Antibody Fv design against an LprI domain protein

The target is a lysozyme inhibitor LprI N-terminal domain-containing protein from Rhodobacterales.

Target sequence: MAKLHHTLGTLCAALIWIAALSAPASGLPAAKRDLAYVFADCAGRMSAMMEFQWMFDGAASERTDVTITRFDVLIDATAGPEQTGRELLNWRIEAKMAQSRLLNLATFGQDERLRRQAARAAAQYVAHCEALLLG

Starting Fv, numbered sequentially along each chain: VH: QVQLQQSGAELARPGASVKLSCKASGYTSRDYFSSWVKQRTGQGLEWIGENEPFNTSPYHNEKFRGKATLTADKSSSTAYVQLSSLTSEDSAVYFCARFDYHENTTYWGQGTLVTVSA VL: DVLMTQTPLSLPVSLGDQASISCRSSQSLVSRSGNTYLEWYLQKPGQSPKLLIYKVSNRVSGVPDRFSGSGSGTDFTLKISRVEAEDLGVYYCFQSSYPPYTFGGGTKLEIK

All structures and binding effects here are computed, so however plausible, they remain predictions rather than measurements.

The first round swaps VL Phe94Ile in CDR-L3. The starting design has no reliable pose, so Phe94 has no known contacts. Per the model, the swap probably does not alter affinity. The pose stays uncertain, and the starting design remains the baseline.

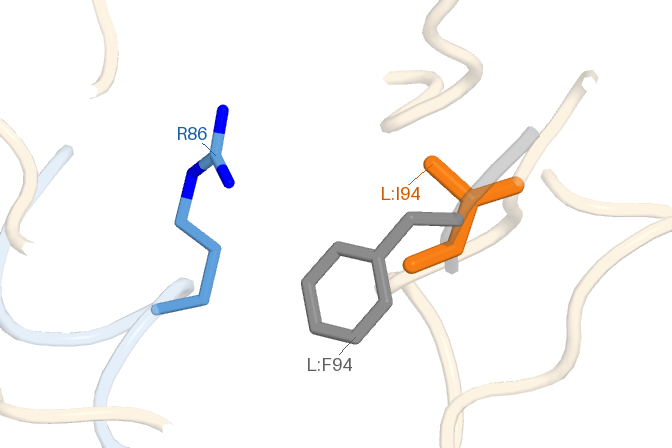
VL Phe94Ile near target Arg86, with the old side chain gray, the new one orange and target residues blue. Only one of the repeated predictions is pictured each time, with dashes for its possible hydrogen bonds; only those that persist from model to model count as bonds in the text.

Next comes VL Tyr37Arg + Glu39Arg in CDR-L1, again with no known contacts. Predicted binding strength seems lower than for the baseline. The pair adds considerable positive charge, but without a dependable pose the cause is unclear.

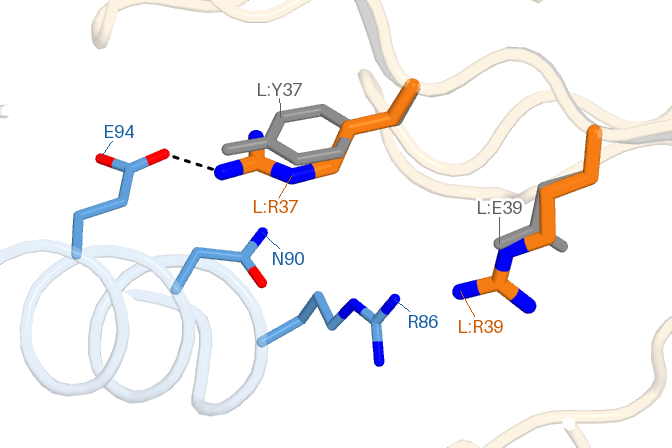
VL Tyr37Arg + Glu39Arg with target Arg86, Asn90 and Glu94, the old binder laid onto the new pose.

VH Ser57Asn + Tyr101Leu changes CDR-H2 and CDR-H3, where neither old residue can be placed against the target. We'd expect binding to be weaker than the baseline's. No trustworthy pose emerges to explain why.

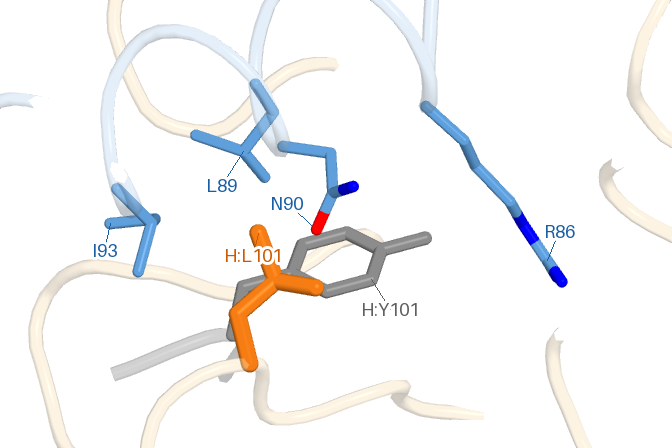
VH Tyr101Leu with target Arg86, Leu89, Asn90 and Ile93.

VH Asn55Ser + VL Pro99Leu alters CDR-H2 and CDR-L3, whose contacts are likewise unknown. Per the model, the pair probably boosts affinity, and it becomes the baseline. A credible pose appears, with VH Ser55 hydrogen-bonding to target Asp76 and VL Leu99 resting against target Thr84. The hydroxyl suits a carboxylate, and losing proline may let CDR-L3 settle differently, though neither swap can be credited alone.

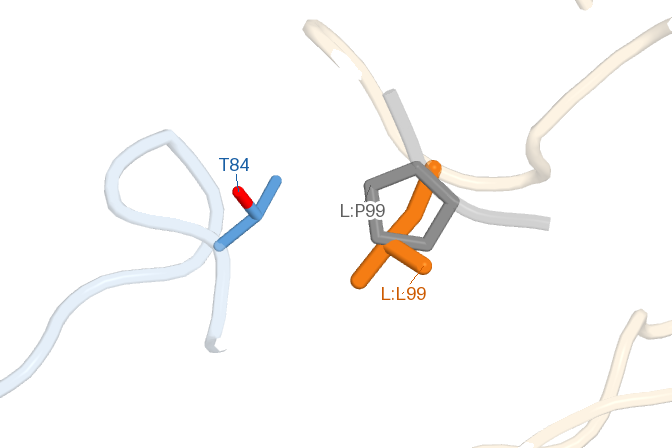
VL Pro99Leu beside target Thr84.

VL Ser96Ala + Tyr101Lys replaces two CDR-L3 residues that lie against target Arg86, with Tyr101 also touching target Thr84. Modelled binding seems weaker than for the baseline, and the pose becomes unreliable. Trading an aromatic ring for a positive charge beside an arginine is a plausible cause, though the lost serine hydroxyl may also matter.

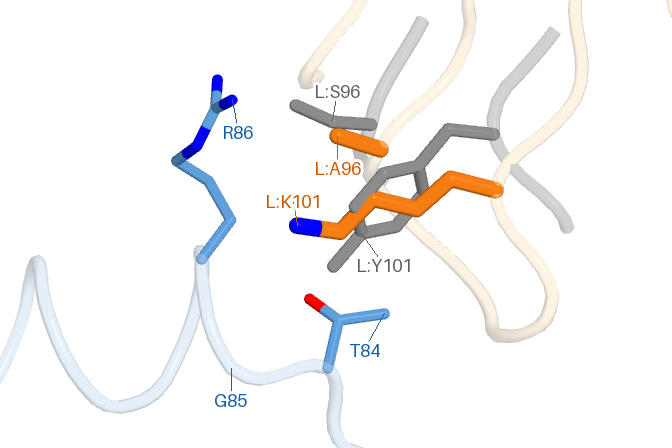
VL Ser96Ala + Tyr101Lys with target Thr84, Gly85 and Arg86.

The next round is VH Ser55Phe + VL Ser33Asp. VH Ser55 bonds to target Asp76, while VL Ser33, in CDR-L1, hydrogen-bonds to target Glu87 through both backbone and side chain and touches target Tyr37 and Trp91. We'd expect binding to be far weaker than the baseline's. Again the pose cannot be trusted. Aspartate would likely repel Glu87, and phenylalanine offers Asp76 no polar partner, so either could be responsible.

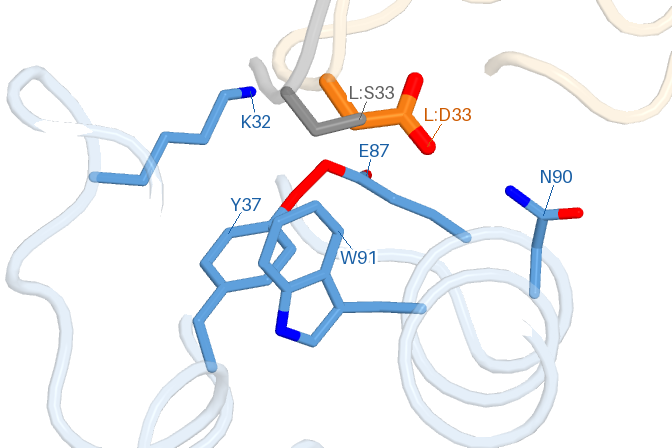
VL Ser33Asp with target Tyr37, Glu87, Asn90 and Trp91.

In VL Tyr37Phe + Tyr98His, the old Tyr37 lies against target Glu87 and Asn90 and hydrogen-bonds to the latter, while Tyr98 in CDR-L3 only grazes target Thr84. Per the model, the pair probably raises affinity, and it becomes the baseline. VL Phe37 keeps the packing without the hydrogen bond, and VL His98 still only grazes Thr84. The hydroxyl looks dispensable, but the contacts don't explain the gain.

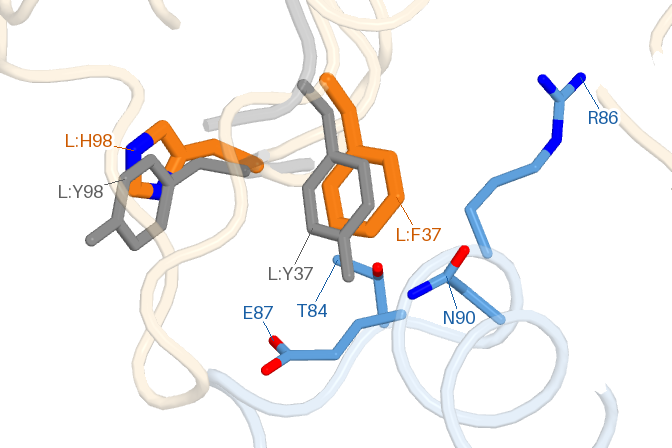
VL Tyr37Phe + Tyr98His with target Thr84, Arg86, Glu87 and Asn90.

VH Tyr32Met + Phe33Tyr changes CDR-H1, where Tyr32 brushes target Leu89 and Phe33 covers target Gly85, Arg86 and Leu89. Predicted binding strength seems level with the baseline, which stays. Met32 makes no lasting contact and Tyr33 keeps only Leu89. VH Glu52 gains a hydrogen bond to the target Gly85 backbone, perhaps offsetting the lost packing.

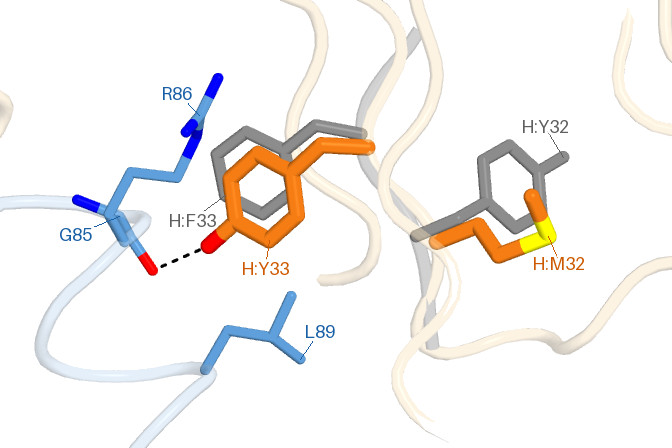
VH Tyr32Met + Phe33Tyr with target Gly85, Arg86 and Leu89.

VL Ser31Tyr + Arg32His acts on CDR-L1. Ser31 hydrogen-bonds to target Glu87, and Arg32 forms a salt bridge with target Asp34 while leaning on target Tyr37. We'd expect binding to be much weaker than the baseline's. Tyr31 reaches the backbone of target Glu82 and Thr84, but His32 has no steady partner, and VL Ser33 loses its backbone bond to Glu87. The new contacts apparently cannot replace the salt bridge and the close serine bonds.

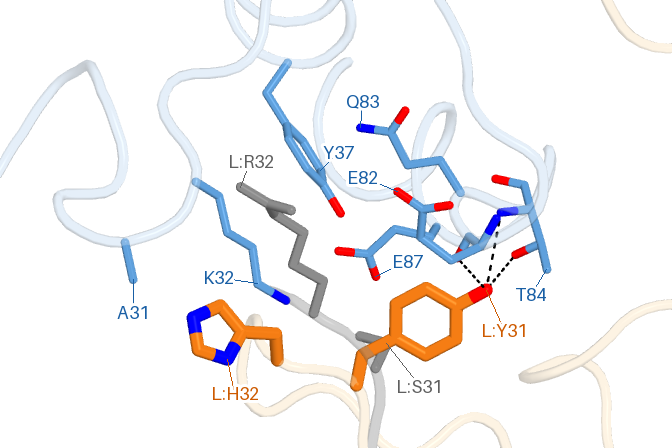
VL Ser31Tyr + Arg32His with target Tyr37, Glu82, Thr84 and Glu87.

VH Tyr101Gly removes a CDR-H3 side chain from a residue that touches target Leu89, Asn90 and Ile93 and hydrogen-bonds to the target Arg86 backbone. Per the model, the swap probably boosts affinity, and it becomes the baseline. Gly101 only skims Leu89 and Ile93, but VH Glu52 now bonds to the target Gly85 backbone and VL Phe37 reaches Arg86. Less bulk or a more flexible loop may let the neighbors seat better. The earlier leucine, tried with another swap, would offer little of either.

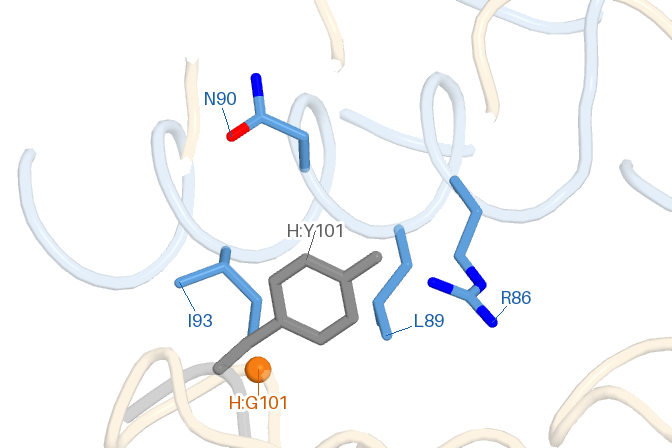
VH Tyr101Gly with target Arg86, Leu89, Asn90 and Ile93.

VL Ser96Trp enlarges a residue that touches target Arg86 and makes a backbone hydrogen bond to target Thr84. Modelled binding seems far weaker than for the baseline. Trp96 still touches Arg86, but the Thr84 bond disappears, as do the salt bridges from VH Arg30 to target Asp65 and from VH Asp31 to target Arg92. Such distant losses suggest that the bulky ring shifts the whole Fv.

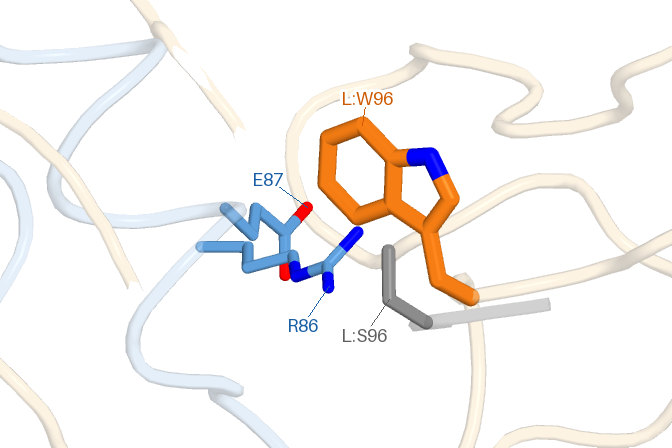
VL Ser96Trp with target Arg86 and Glu87.

VH Ser55Arg + Thr56Pro replaces the serine bonded to target Asp76 and a threonine that barely reaches it. We'd expect binding to be on par with the baseline's. Arg55 lies against target Asp76 and Leu88, and Pro56 against target Val73 and Asp76. VH Phe54 leaves target Asp72 and Ile75 for Arg92, so CDR-H2 seems to trade one set of contacts for another. The baseline stays.

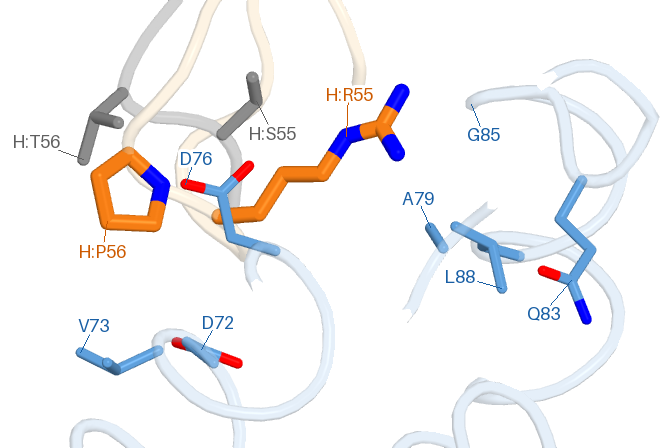
VH Ser55Arg + Thr56Pro with target Asp72, Val73, Asp76 and Leu88.

VH Ser55Arg + Glu103Gln changes the same serine along with a CDR-H3 glutamate that has no steady target contact. Per the model, the pair probably leaves affinity unchanged, and it is not kept. Arg55 forms a salt bridge with target Asp76, Gln103 stays unengaged, and VH Glu52 loses its bond to target Gly85. An exposed salt bridge may be worth little more than the hydrogen bond it replaces.

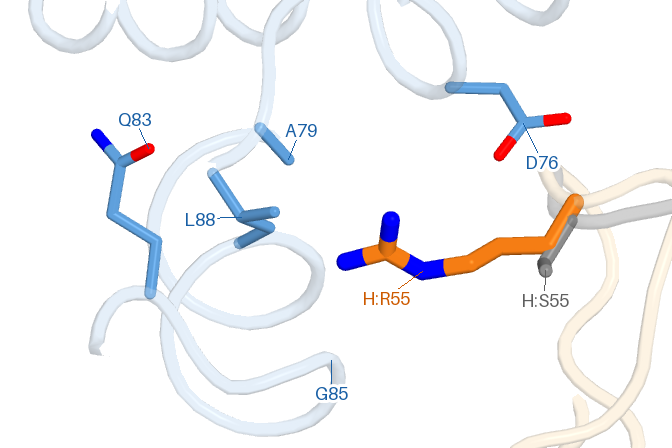
VH Ser55Arg with target Asp76, Gly85 and Leu88.

VL Asn35Val changes a CDR-L1 residue in faint contact with target Asn90 and Glu94. Predicted binding strength seems level with the baseline, which again stays. Val35 only grazes Asn90. VL Ser31 and Arg32 gain contacts with target Glu87, perhaps balancing the loss of the VL Lys55 salt bridge to Glu94 and the VH Glu52 bond to target Gly85.

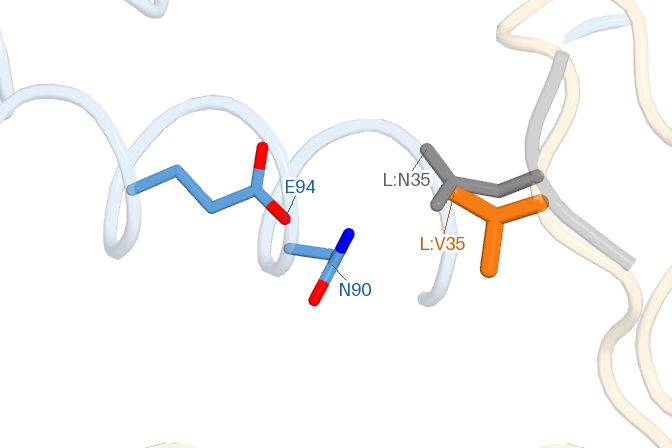
VL Asn35Val with target Asn90 and Glu94.

VL Asn35His puts a polar ring at the same lightly engaged position. We'd expect binding to match the baseline's, so it is not carried forward. His35 hydrogen-bonds to both target Asn90 and Glu94, while VH Glu52 again loses its bond. With asparagine, valine and histidine faring alike, this position seems to contribute little.

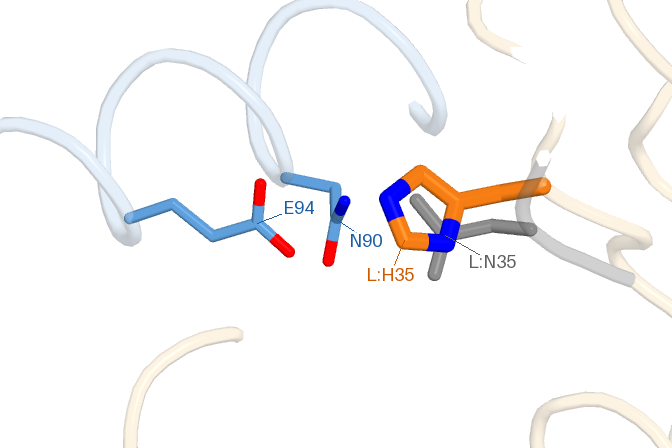
VL Asn35His with target Asn90 and Glu94.

VH Glu52Asn + VL Phe37Tyr changes the CDR-H2 glutamate bonded to target Gly85 and the ring lying across target Arg86, Glu87 and Asn90. Per the model, the pair probably does not alter affinity, and the baseline holds. VL Tyr37 adds hydrogen bonds to Glu87 and Asn90, while VH Asn52 barely reaches Gly85. The changes may cancel, or these bonds may simply count for little.

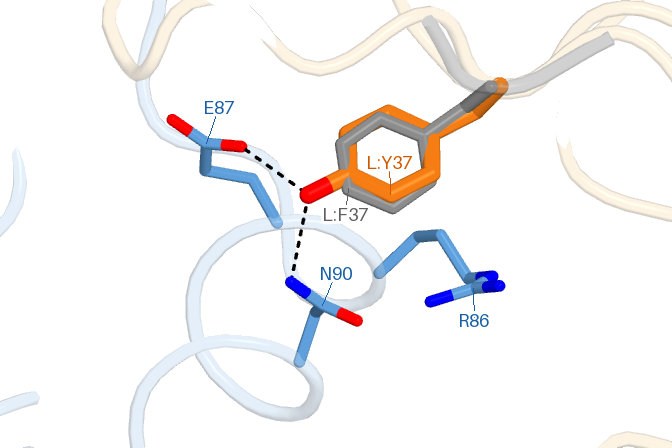
VL Phe37Tyr with target Arg86, Glu87 and Asn90.

In VH Arg30Tyr + VL Asn35His, the old CDR-H1 arginine forms a salt bridge with target Asp65, touches target Ile68 and sits near the like charge of target Arg92. VL Asn35 brushes target Asn90 and Glu94. Modelled binding seems weaker than for the baseline. His35 makes its hydrogen bonds again, but Tyr30 finds no steady contact. Since Asn35His alone is neutral, losing Arg30 is the likely cause, despite the relief of repulsion.

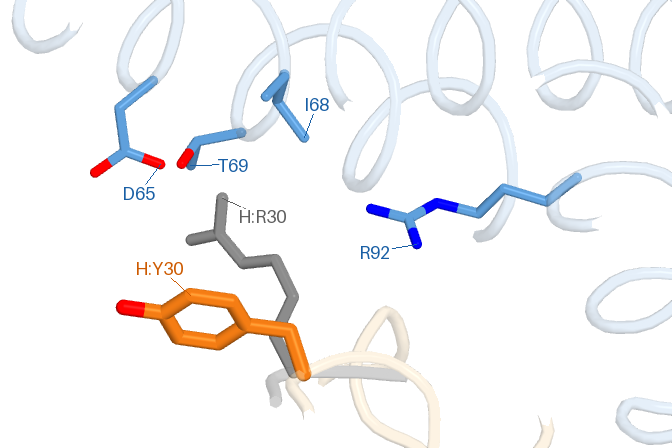
VH Arg30Tyr with target Asp65, Ile68, Thr69 and Arg92.

The best design carries VH Asn55Ser + Tyr101Gly and VL Tyr37Phe + Tyr98His + Pro99Leu. It is predicted to bind far better than the start, with moderate confidence in the interface.

Final Fv: VH: QVQLQQSGAELARPGASVKLSCKASGYTSRDYFSSWVKQRTGQGLEWIGENEPFSTSPYHNEKFRGKATLTADKSSSTAYVQLSSLTSEDSAVYFCARFDGHENTTYWGQGTLVTVSA VL: DVLMTQTPLSLPVSLGDQASISCRSSQSLVSRSGNTFLEWYLQKPGQSPKLLIYKVSNRVSGVPDRFSGSGSGTDFTLKISRVEAEDLGVYYCFQSSHLPYTFGGGTKLEIK

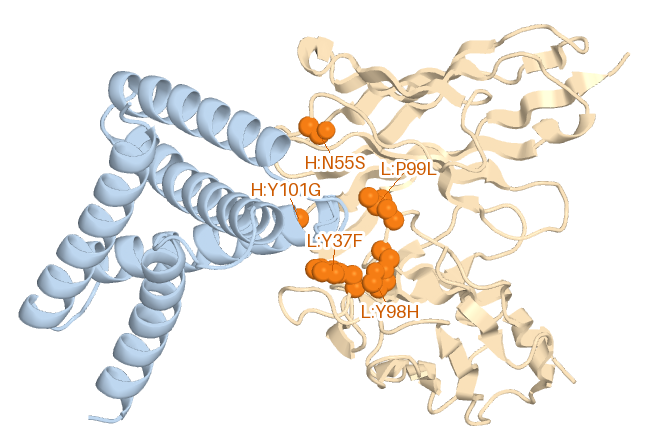
The final complex, with the target pale blue, the binder pale orange and side chains that differ from the start as orange spheres.

The predictions favor a binder centered on target Thr84 to Asn90. Aromatic rings at VH 33, 54 and 99 and VL 37 and 101 cover this stretch, while VH Glu50 pairs with target Arg86 and serines at VL 31 and 33 bond to target Glu87. Around it, they favor matched charges: VH Arg30 for target Asp65, VH Asp31 for target Arg92 and Lys96, VL Arg32 for target Asp34 or Glu82, and VL Lys55 for target Glu94. Several of these residues are never swapped, so their roles rest on the modelled structure alone.

The predictions also favor glycine at VH 101, serine at VL 96, and a hydrogen-bond donor such as serine or arginine at VH 55. They argue against bulk at VL 96 and against losing VH Arg30. Less certainly, since those swaps come in pairs, they disfavor large rings at VL 31, an acid beside target Glu87 and added positive charge beside target Arg86. Extra hydrogen bonds from VL 35 or 37 bring no predicted gain.